The target was a cupin type-2 domain-containing protein from Eumetazoa.

Target sequence: MSKEINLQKWDKLNDGVLNDENMAKKLLLMGYHCTKYVFSPGTDFPDHTHNMSKMDAITSGKFLISMYGQQVIMEPGDIVEVPKNTVHNAHVVGSDNVTLFDSYQ

Starting binder sequence: MKRFRVKLVDDEGEHETPLGDLSWEHEPADDDTEFIFRLAGRVLSAEELDAYLFEEYGVTIETVELVDKDVLKVELSDGTALVIEELPQ

The predicted pose of the binder on its target:
């Protein structure tokens, strides 16, 4: 039985206007401290793991994440949980930069 | 061996920096971050570099931008940036 990618969408009614400030605020309220990154189109992150569970969240661009033999394309406002010691890869798709909040507890 | 050039950038232009030996690598094995940094023989995560910059210079990291796969721009809380360029072999 395979796991599923846990994808959370932005909810404007509860989360407010989608922007960098409100994304950082939401992640902090969820208990996560984040570092903001900007990645250019075509940036590739081959298969890797982390020793800590993370939340990857974006506010711009399109970010392809592959995990559990499944793929999702993250859109602005999307948050994906990456559990610790879970093999995943990622890739910036499309023509826009990705603004990514790399967060952990 | 990879070589890097480091400049401090502010509203007046580019300047030399005491951090001139700072380098970076992304996608390191067995790492808790997407990037590692090397400074003065030390290996630092982005979080550890942030702590070092705060302790030594009173600034924190606001944004890390990877430009065209060979330039890392580290934007700082005082409005300046460290621009760390991987030089061709």
């Amino acid at each position: 039985m395979s796991k599923e990618i846990n994808l959370q969408k932005w909810d404007k009614l509860n989360d407010g206007v989608l922007n960098d400030e409100n994304m950082a605020k939401k992640l902090l309220l969820m208990g996560y401290h984040c570092t903001k990154y900007v990645f250019s189109p075509g940036t590739d992150f081959p298969d890797h793991t982390h020793n800590m569970s993370k939340m990857d969240a974006i506010t711009s661009g399109k970010f392809l994440i592959s995990m559990y033999g499944q793929q999702v394309i993250m859109e602005p406002g999307d948050i994906v949980e990456v559990p610790k010691n879970t093999v995943h890869n990622a890739h910036v798709v499309g023509s826009d930069n990705v603004t990514l909040f790399d967060s952990y507890q | 061996m990879k070589r890097f050039r480091v400049k401090l950038v502010d509203d007046e232009g580019e300047h030399e920096t005491p951090l001139g030996d700072l380098s970076w690598e992304h996608e390191p094995a067995d790492d808790d971050t997407e990037f590692i940094f090397r400074l003065a023989g030390r290996v630092l995560s982005a979080e550890e570099l942030d702590a070092y910059l705060f302790e030594e210079y009173g600034v924190t990291i606001e944004t890390v931008e990877l430009v065209d796969k060979d330039v890392l721009k580290v934007e700082l809380s005082d409005g300046t940036a460290l621009v760390i360029e991987e030089l061709p072999q």

All structures and effects described here were computed, and none was confirmed by experiment.

The first variant carried the binder swaps E27→P + T63→S, in a loop and in strand 6, respectively. The starting design, which served as the baseline, could not be placed reliably on the target, so none of its residues had assignable contacts. Computed binding went down. The variant's placement was also uncertain, leaving the decline without a structural explanation.

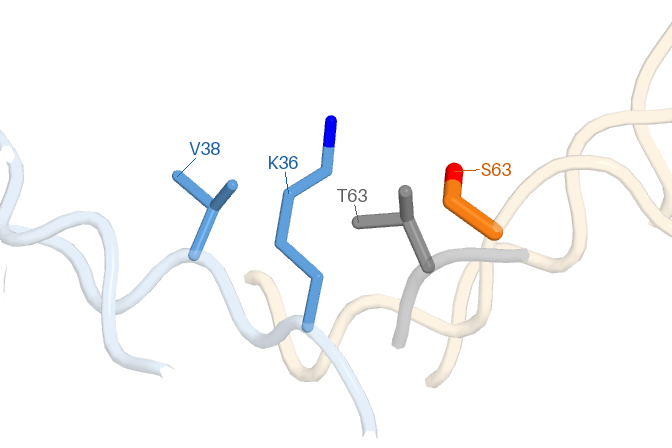
Binder swap T63→S is shown near target K36 and V38, with the old side chain in gray, the new one in orange and target residues in blue. Dashes in these pictures mark polar contacts in a single prediction; the discussion ignores those that don't recur across predictions.

A46→S added a hydroxyl to a small residue in binder helix 1 that had no established target partner. The swap was predicted to be damaging. No dependable binding geometry emerged. Serine generally favors helices less than alanine does, which may have contributed.

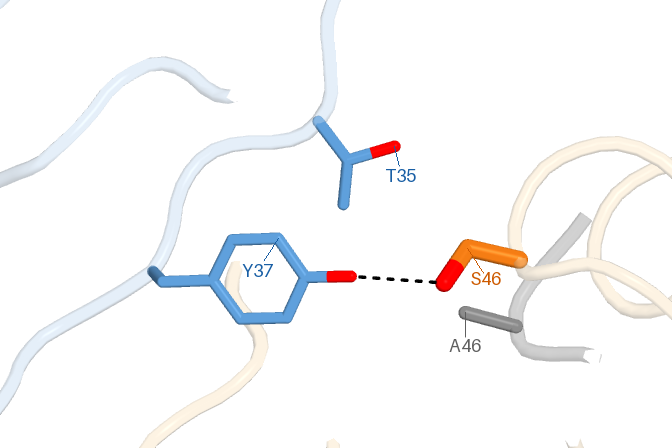
Binder swap A46→S is shown with target T35 and Y37.

D32→M + F35→Y replaced a loop carboxylate with a hydrophobic side chain and added a hydroxyl to an aromatic ring in strand 4. The contacts of both original residues were unknown. Relative to the baseline, computed binding went down, and the complex remained too uncertain to show why.

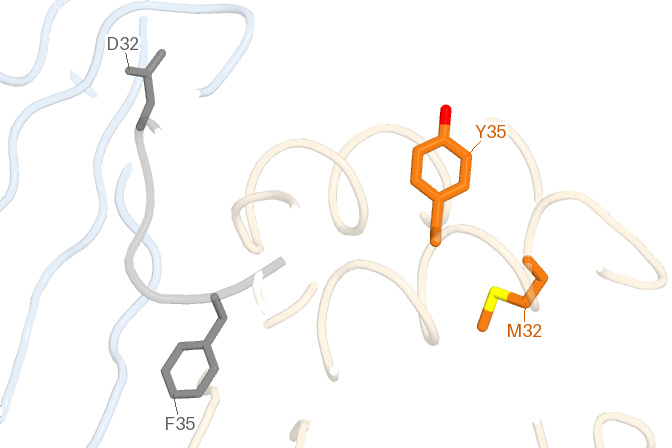
Binder swaps D32→M + F35→Y are shown with the old binder laid onto the new pose and no target residue near enough to draw.

F35→N changed the same strand 4 phenylalanine on its own, again with no known contacts to compare. This was predicted to be damaging. Although the docking stayed unresolved, the result suggested that a small polar amide was a poor substitute for the ring, whether in packing or in supporting the strand.

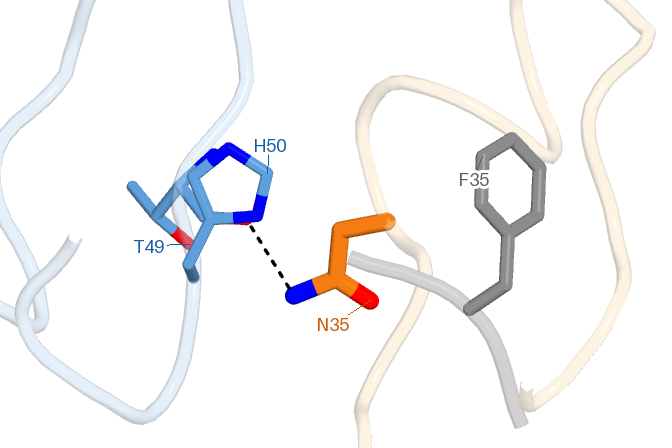
Binder swap F35→N is shown with target T49 and H50, with the old binder superposed on the new pose.

In T33→Y + T63→E, a loop threonine became aromatic and a strand 6 threonine became acidic. Neither had a defined partner on the target. Computed binding went down for the pair, and without a reliable complex the effects of added bulk and added charge could not be told apart.

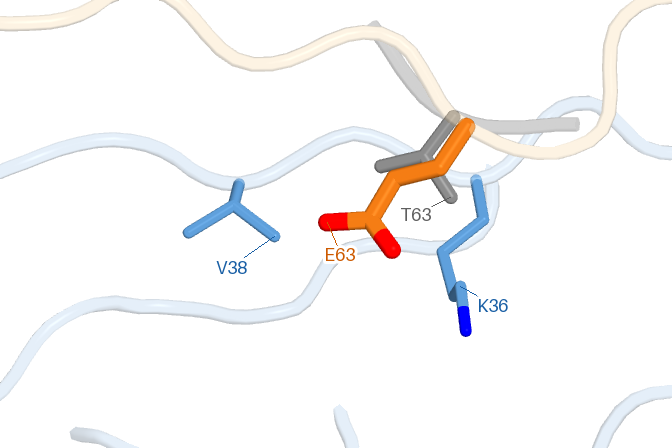
Binder swap T63→E is shown alongside target K36 and V38.

E34→Y + E62→W exchanged two glutamates of undetermined contacts, in a loop and in strand 6, for large aromatic residues. The combination was predicted to be damaging. The extra aromatic surface did not settle the binder into a definite orientation.

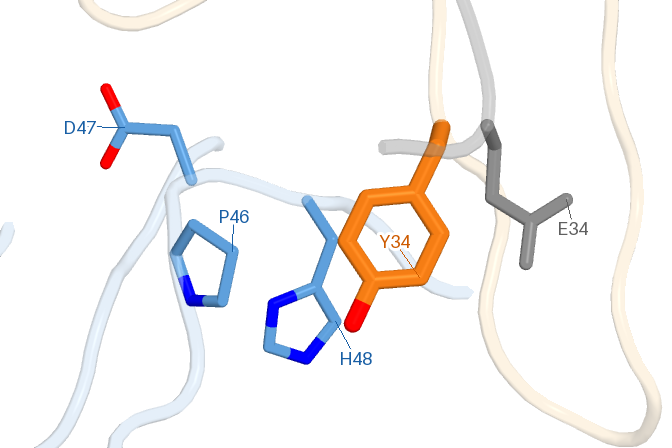
Binder swap E34→Y is shown with target P46, D47 and H48, with the old binder laid onto the new pose.

E34→L + V64→W made the same loop position aliphatic and enlarged a strand 6 valine whose surroundings on the target were equally unclear. Computed binding went down. No trustworthy contacts could be read from this variant, and neither swap could be singled out.

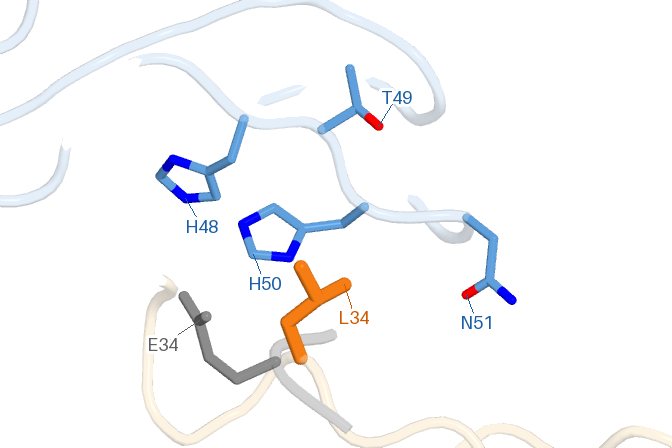
Binder swap E34→L is shown with target H48, T49, H50 and N51, with the old binder aligned to the new pose.

E47→M + L66→I removed a negative charge from helix 1 and shifted the branch point of a strand 6 side chain, at positions with no assigned contacts. These swaps were predicted to be damaging together. The binding mode was still undefined, and the starting design remained the baseline.

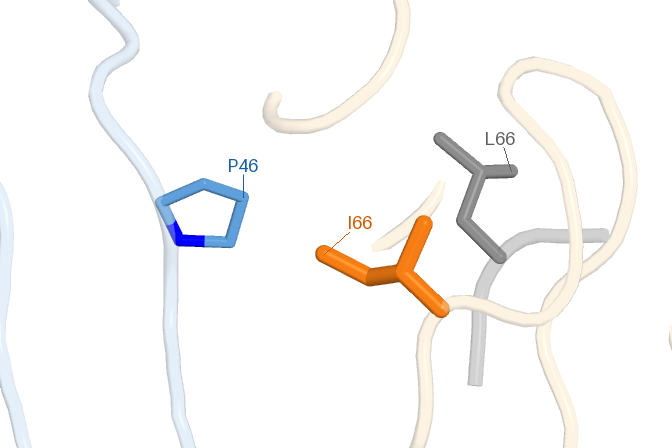
Binder swap L66→I is shown with target P46, with the old binder superposed on the new pose.

T33→L + V64→Y put larger side chains in the loop and in strand 6, where the partners of the threonine and valine were unknown. Computed binding went down. The modelled complex was too doubtful to supply a reason.

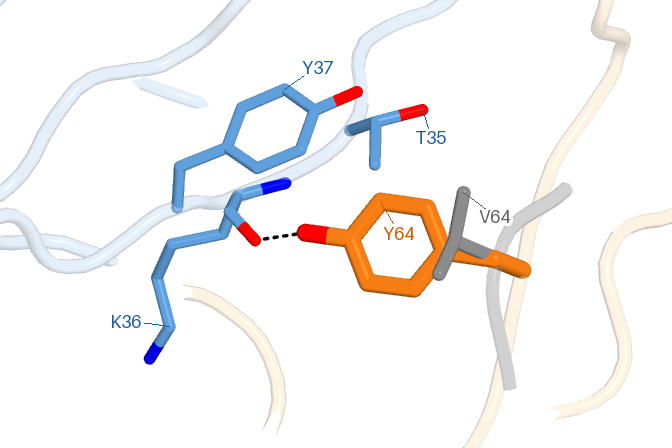
Binder swap V64→Y is shown with target T35, K36 and Y37.

D32→G + E47→R removed an acidic loop side chain and reversed a charge in helix 1. Neither original residue had interpretable contacts. The pair was predicted to be advantageous and became the new baseline. The binder now adopted a well-defined position, in which the G32 backbone formed a hydrogen bond to target K54 and R47 rested against target Y104. Glycine may have allowed a loop shape suited to that bond, while the long arginine side chain was a plausible match for an aromatic ring. The two contributions were not separated.

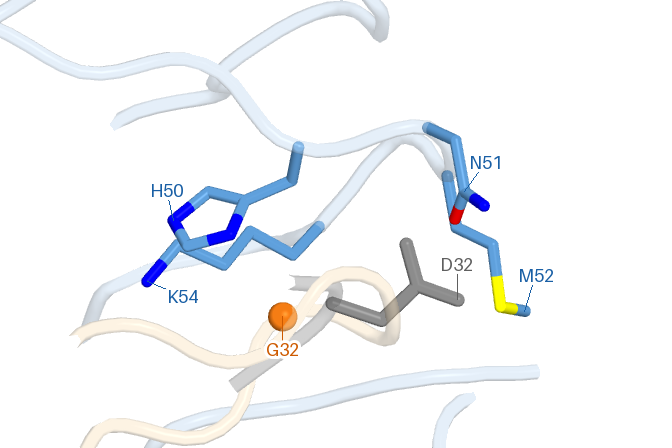
Binder swap D32→G is shown with target H50, N51, M52 and K54.

R47→E + L66→R restored the helix glutamate and introduced a charge into strand 6. In the baseline, R47 lay against target Y104, and L66 shared a main-chain hydrogen bond with target V38. Computed binding went down sharply, and the binder no longer had a reliable placement. Loss of the arginine contact or poor accommodation of a charge on the pairing strand could each have been responsible.

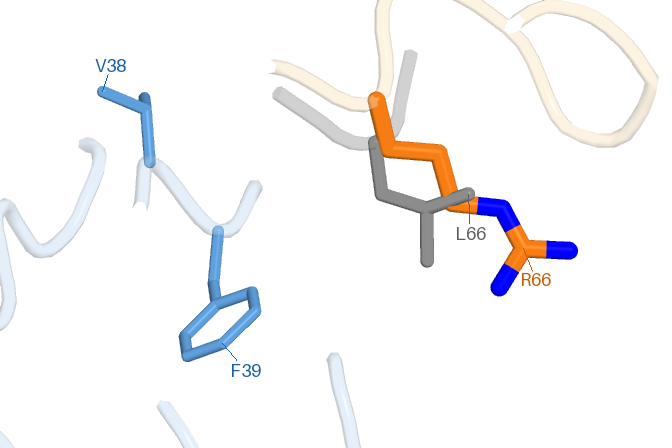
Binder swap L66→R is shown with target V38 and F39.

E62→L + E65→P altered two glutamates of strand 6, of which E62 only grazed target K36 and E65 packed against target V38. The variant was predicted to be severely damaging, and its docking became uncertain. Proline lacks an amide hydrogen and fits poorly in a regular strand, so it may have distorted the segment that paired with the target. An effect of the leucine could not be excluded.

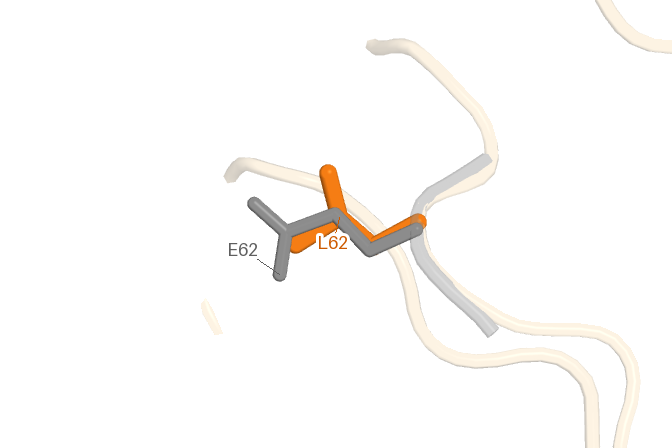
Binder swap E62→L is shown with the variant laid onto the earlier design's pose and no target residue within drawing distance.

E34→N + R47→Y changed both the loop and the helix. Binder E34 had lain against target F39 and F45 and formed a salt bridge with target K54, while sitting close to the like charge of target D102. Binder R47 had contacted target Y104. Computed binding went down steeply, and no new contacts could be assigned with confidence. Asparagine removed the charge repulsion but also gave up the salt bridge and offered little nonpolar surface. That trade, the loss of the arginine, or both may have caused the drop.

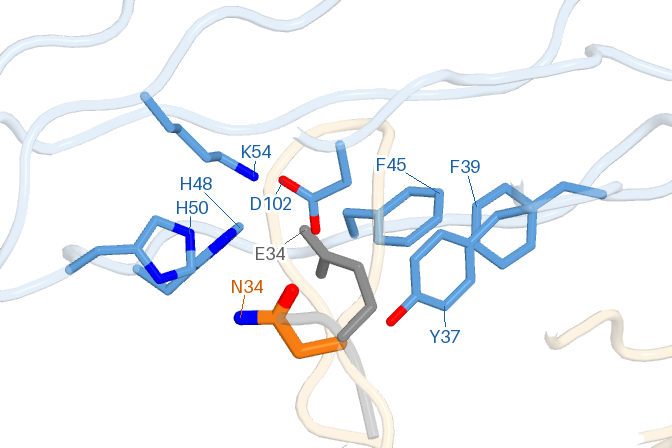
Binder swap E34→N is shown on the earlier design's pose, among target residues including F39, F45, K54 and D102.

E34→P replaced only that glutamate, with its contacts to target F39, F45 and K54 and its proximity to target D102. Computed binding went up markedly, and the swap was carried into the baseline. P34 nestled against target Y37 as well as F39 and F45. Elsewhere, binder R47 gained a salt bridge to target D102, and the backbone of binder A29 lost a hydrogen bond to target H50. A compact, uncharged ring probably suited this aromatic patch, relieved the repulsion and stiffened the loop, together outweighing the lost polar contacts.

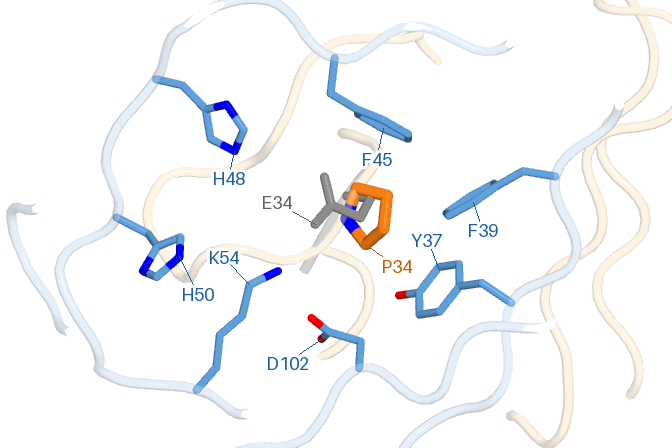
Binder swap E34→P is shown with target Y37, F39, F45, H48, H50, K54 and D102.

P34→V + I61→Q exchanged the proline that met target Y37, F39 and F45, along with a loop isoleucine in marginal contact with target T35. This pair was predicted to be highly damaging, and the complex lost its defined arrangement. Valine is similarly small and nonpolar, so the backbone constraint of proline may have mattered, although the glutamine could also have disturbed the binder.

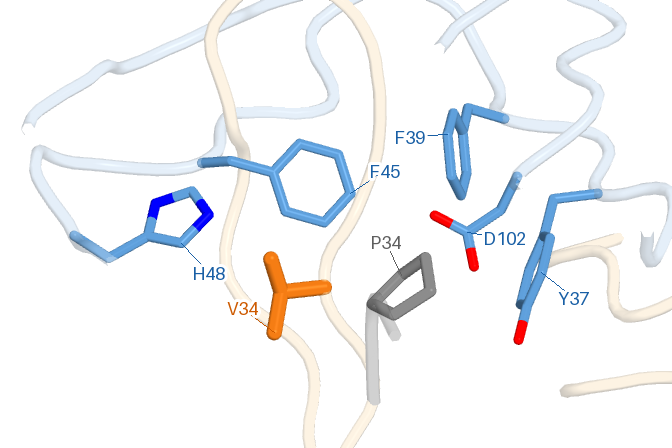
Binder swap P34→V is shown on the earlier design's pose with target Y37, F39, F45, H48 and D102.

P34→Y, made alone, placed a large aromatic residue where proline had touched the same target rings. Computed binding went down by a wide margin. The tyrosine retained those contacts, reached target L100 and D102, and formed hydrogen bonds to target K54 and D56. The binder A29 backbone regained its bond to target H50, and binder T33 bonded to target Y37. However, the bond from binder G32 to target K54 and the salt bridge from binder R47 to target D102 were lost. The larger residue apparently rearranged the loop at a cost that its added contacts did not repay.

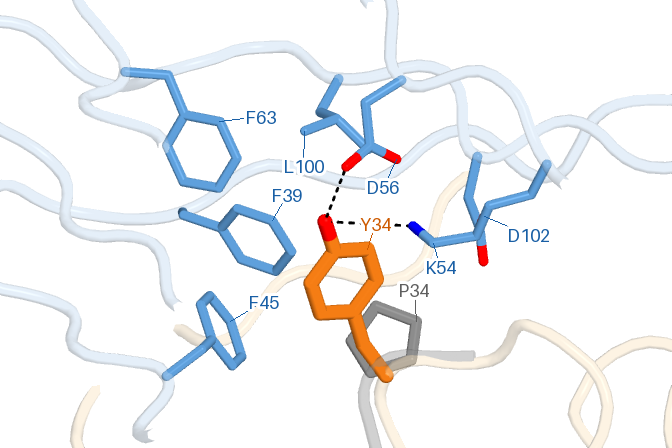
Binder swap P34→Y is shown with target F39, F45, K54, D56, F63, L100 and D102.

H26→Q + T33→S changed a strand 3 histidine that leaned on target F45 and a loop threonine that lightly brushed target Y37 and D102. The variant was predicted to be strongly advantageous, and both swaps joined the baseline. Q26 kept the F45 contact and added a hydrogen bond to the backbone of target D44. S33 made only glancing contact with target Y37, K54 and D102, and binder R47 lost its salt bridge to D102. The new bond from the flexible amide was a plausible source of the gain, but the smaller serine may also have eased the fit of the loop.

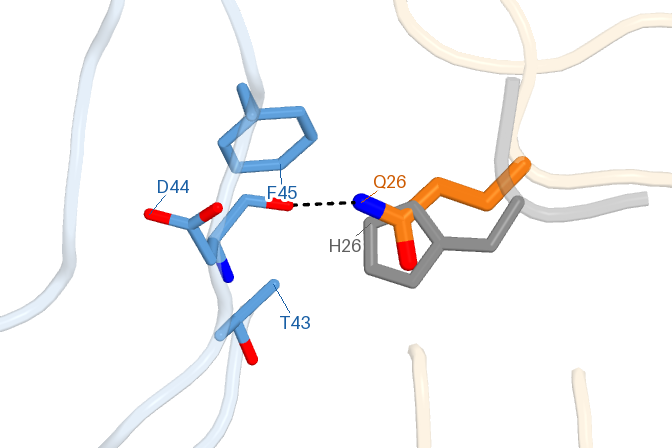
Binder swap H26→Q is shown with target T43, D44 and F45.

P28→I + D30→E modified two loop residues, a proline set against target H48 and an aspartate that scarcely reached target N51. Computed binding went down. I28 still met H48, and E30 formed a main-chain hydrogen bond with N51. Binder D31 and R47 gained packing against target M52, and the binder E62 backbone paired with that of target K36. In exchange, binder Q26 lost its contacts with target D44 and F45, and binder F35 left target F39. The binder seemed to have shifted away from the aromatic patch, perhaps because the loop had lost a proline.

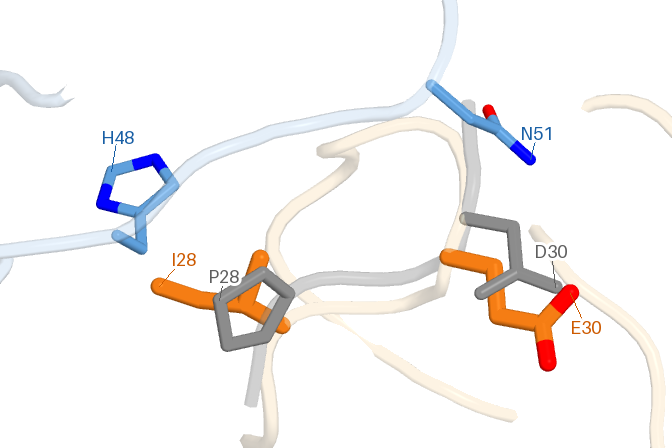
Binder swaps P28→I + D30→E are shown with target H48 and N51.

E62→F + L66→F placed two phenylalanines in strand 6, where E62 had been at the edge of contact with target K36 and L66 had paired through its backbone with target V38. The change was predicted to be very damaging. F62 gained a main-chain hydrogen bond with K36, but F66 lost the pairing with V38 and only skimmed it. Binder Q26 again parted from target D44 and F45, and binder F35 from target F39. The added bulk may have tilted the binder, although neither swap was examined alone.

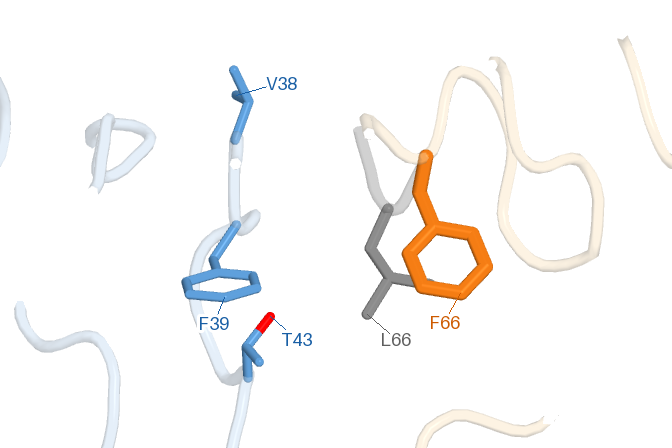
Binder swap L66→F is shown with target V38, F39 and T43.

The best design of the series carried H26→Q + D32→G + T33→S + E34→P + E47→R. Its computed binding was far above that of the starting design, and its interface was predicted with confidence.

Final binder sequence: MKRFRVKLVDDEGEHETPLGDLSWEQEPADDGSPFIFRLAGRVLSARELDAYLFEEYGVTIETVELVDKDVLKVELSDGTALVIEELPQ

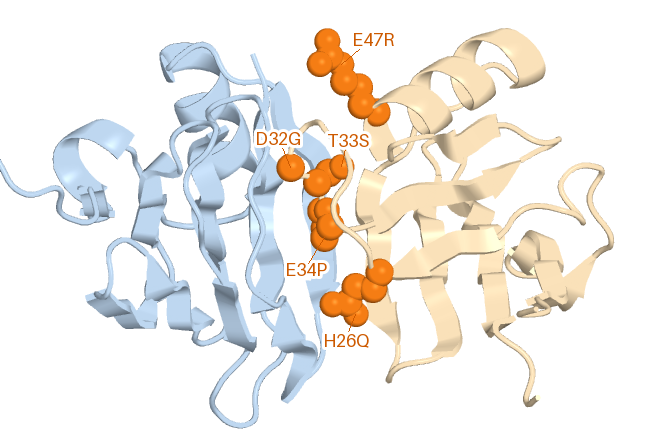
The whole final complex is shown with the target in pale blue, the binder in pale orange and side chains that differ from the start as orange spheres.

Overall, the predictions favored a binder that paired a strand with the target and covered the neighboring aromatic patch. In binder strand 6, V64 made backbone hydrogen bonds with target K36 and V38 and packed against target Y37, while L66 bonded to the V38 backbone. Binder T63 and E65 lay against target K36 and V38, respectively. The patch of target Y37, F39 and F45 was best served by a compact, rigid proline at binder position 34, with phenylalanine beside it at 35.

Around this core, the favored binder had glutamine at 26 reaching target D44 and F45, proline at 28 against target H48, glycine at 32 offering its backbone to target K54, a small serine at 33, and arginine at 47 on target Y104. These preferences came from paired swaps and were therefore less certain individually. The predictions disfavored an acidic or bulky aromatic residue at binder position 34, asparagine at 35 and serine at 46, as well as the combinations that put proline, arginine or large rings into strand 6. Additional contacts did not raise computed binding when they came at the expense of the loop's fit or the hold on target F39 and F45.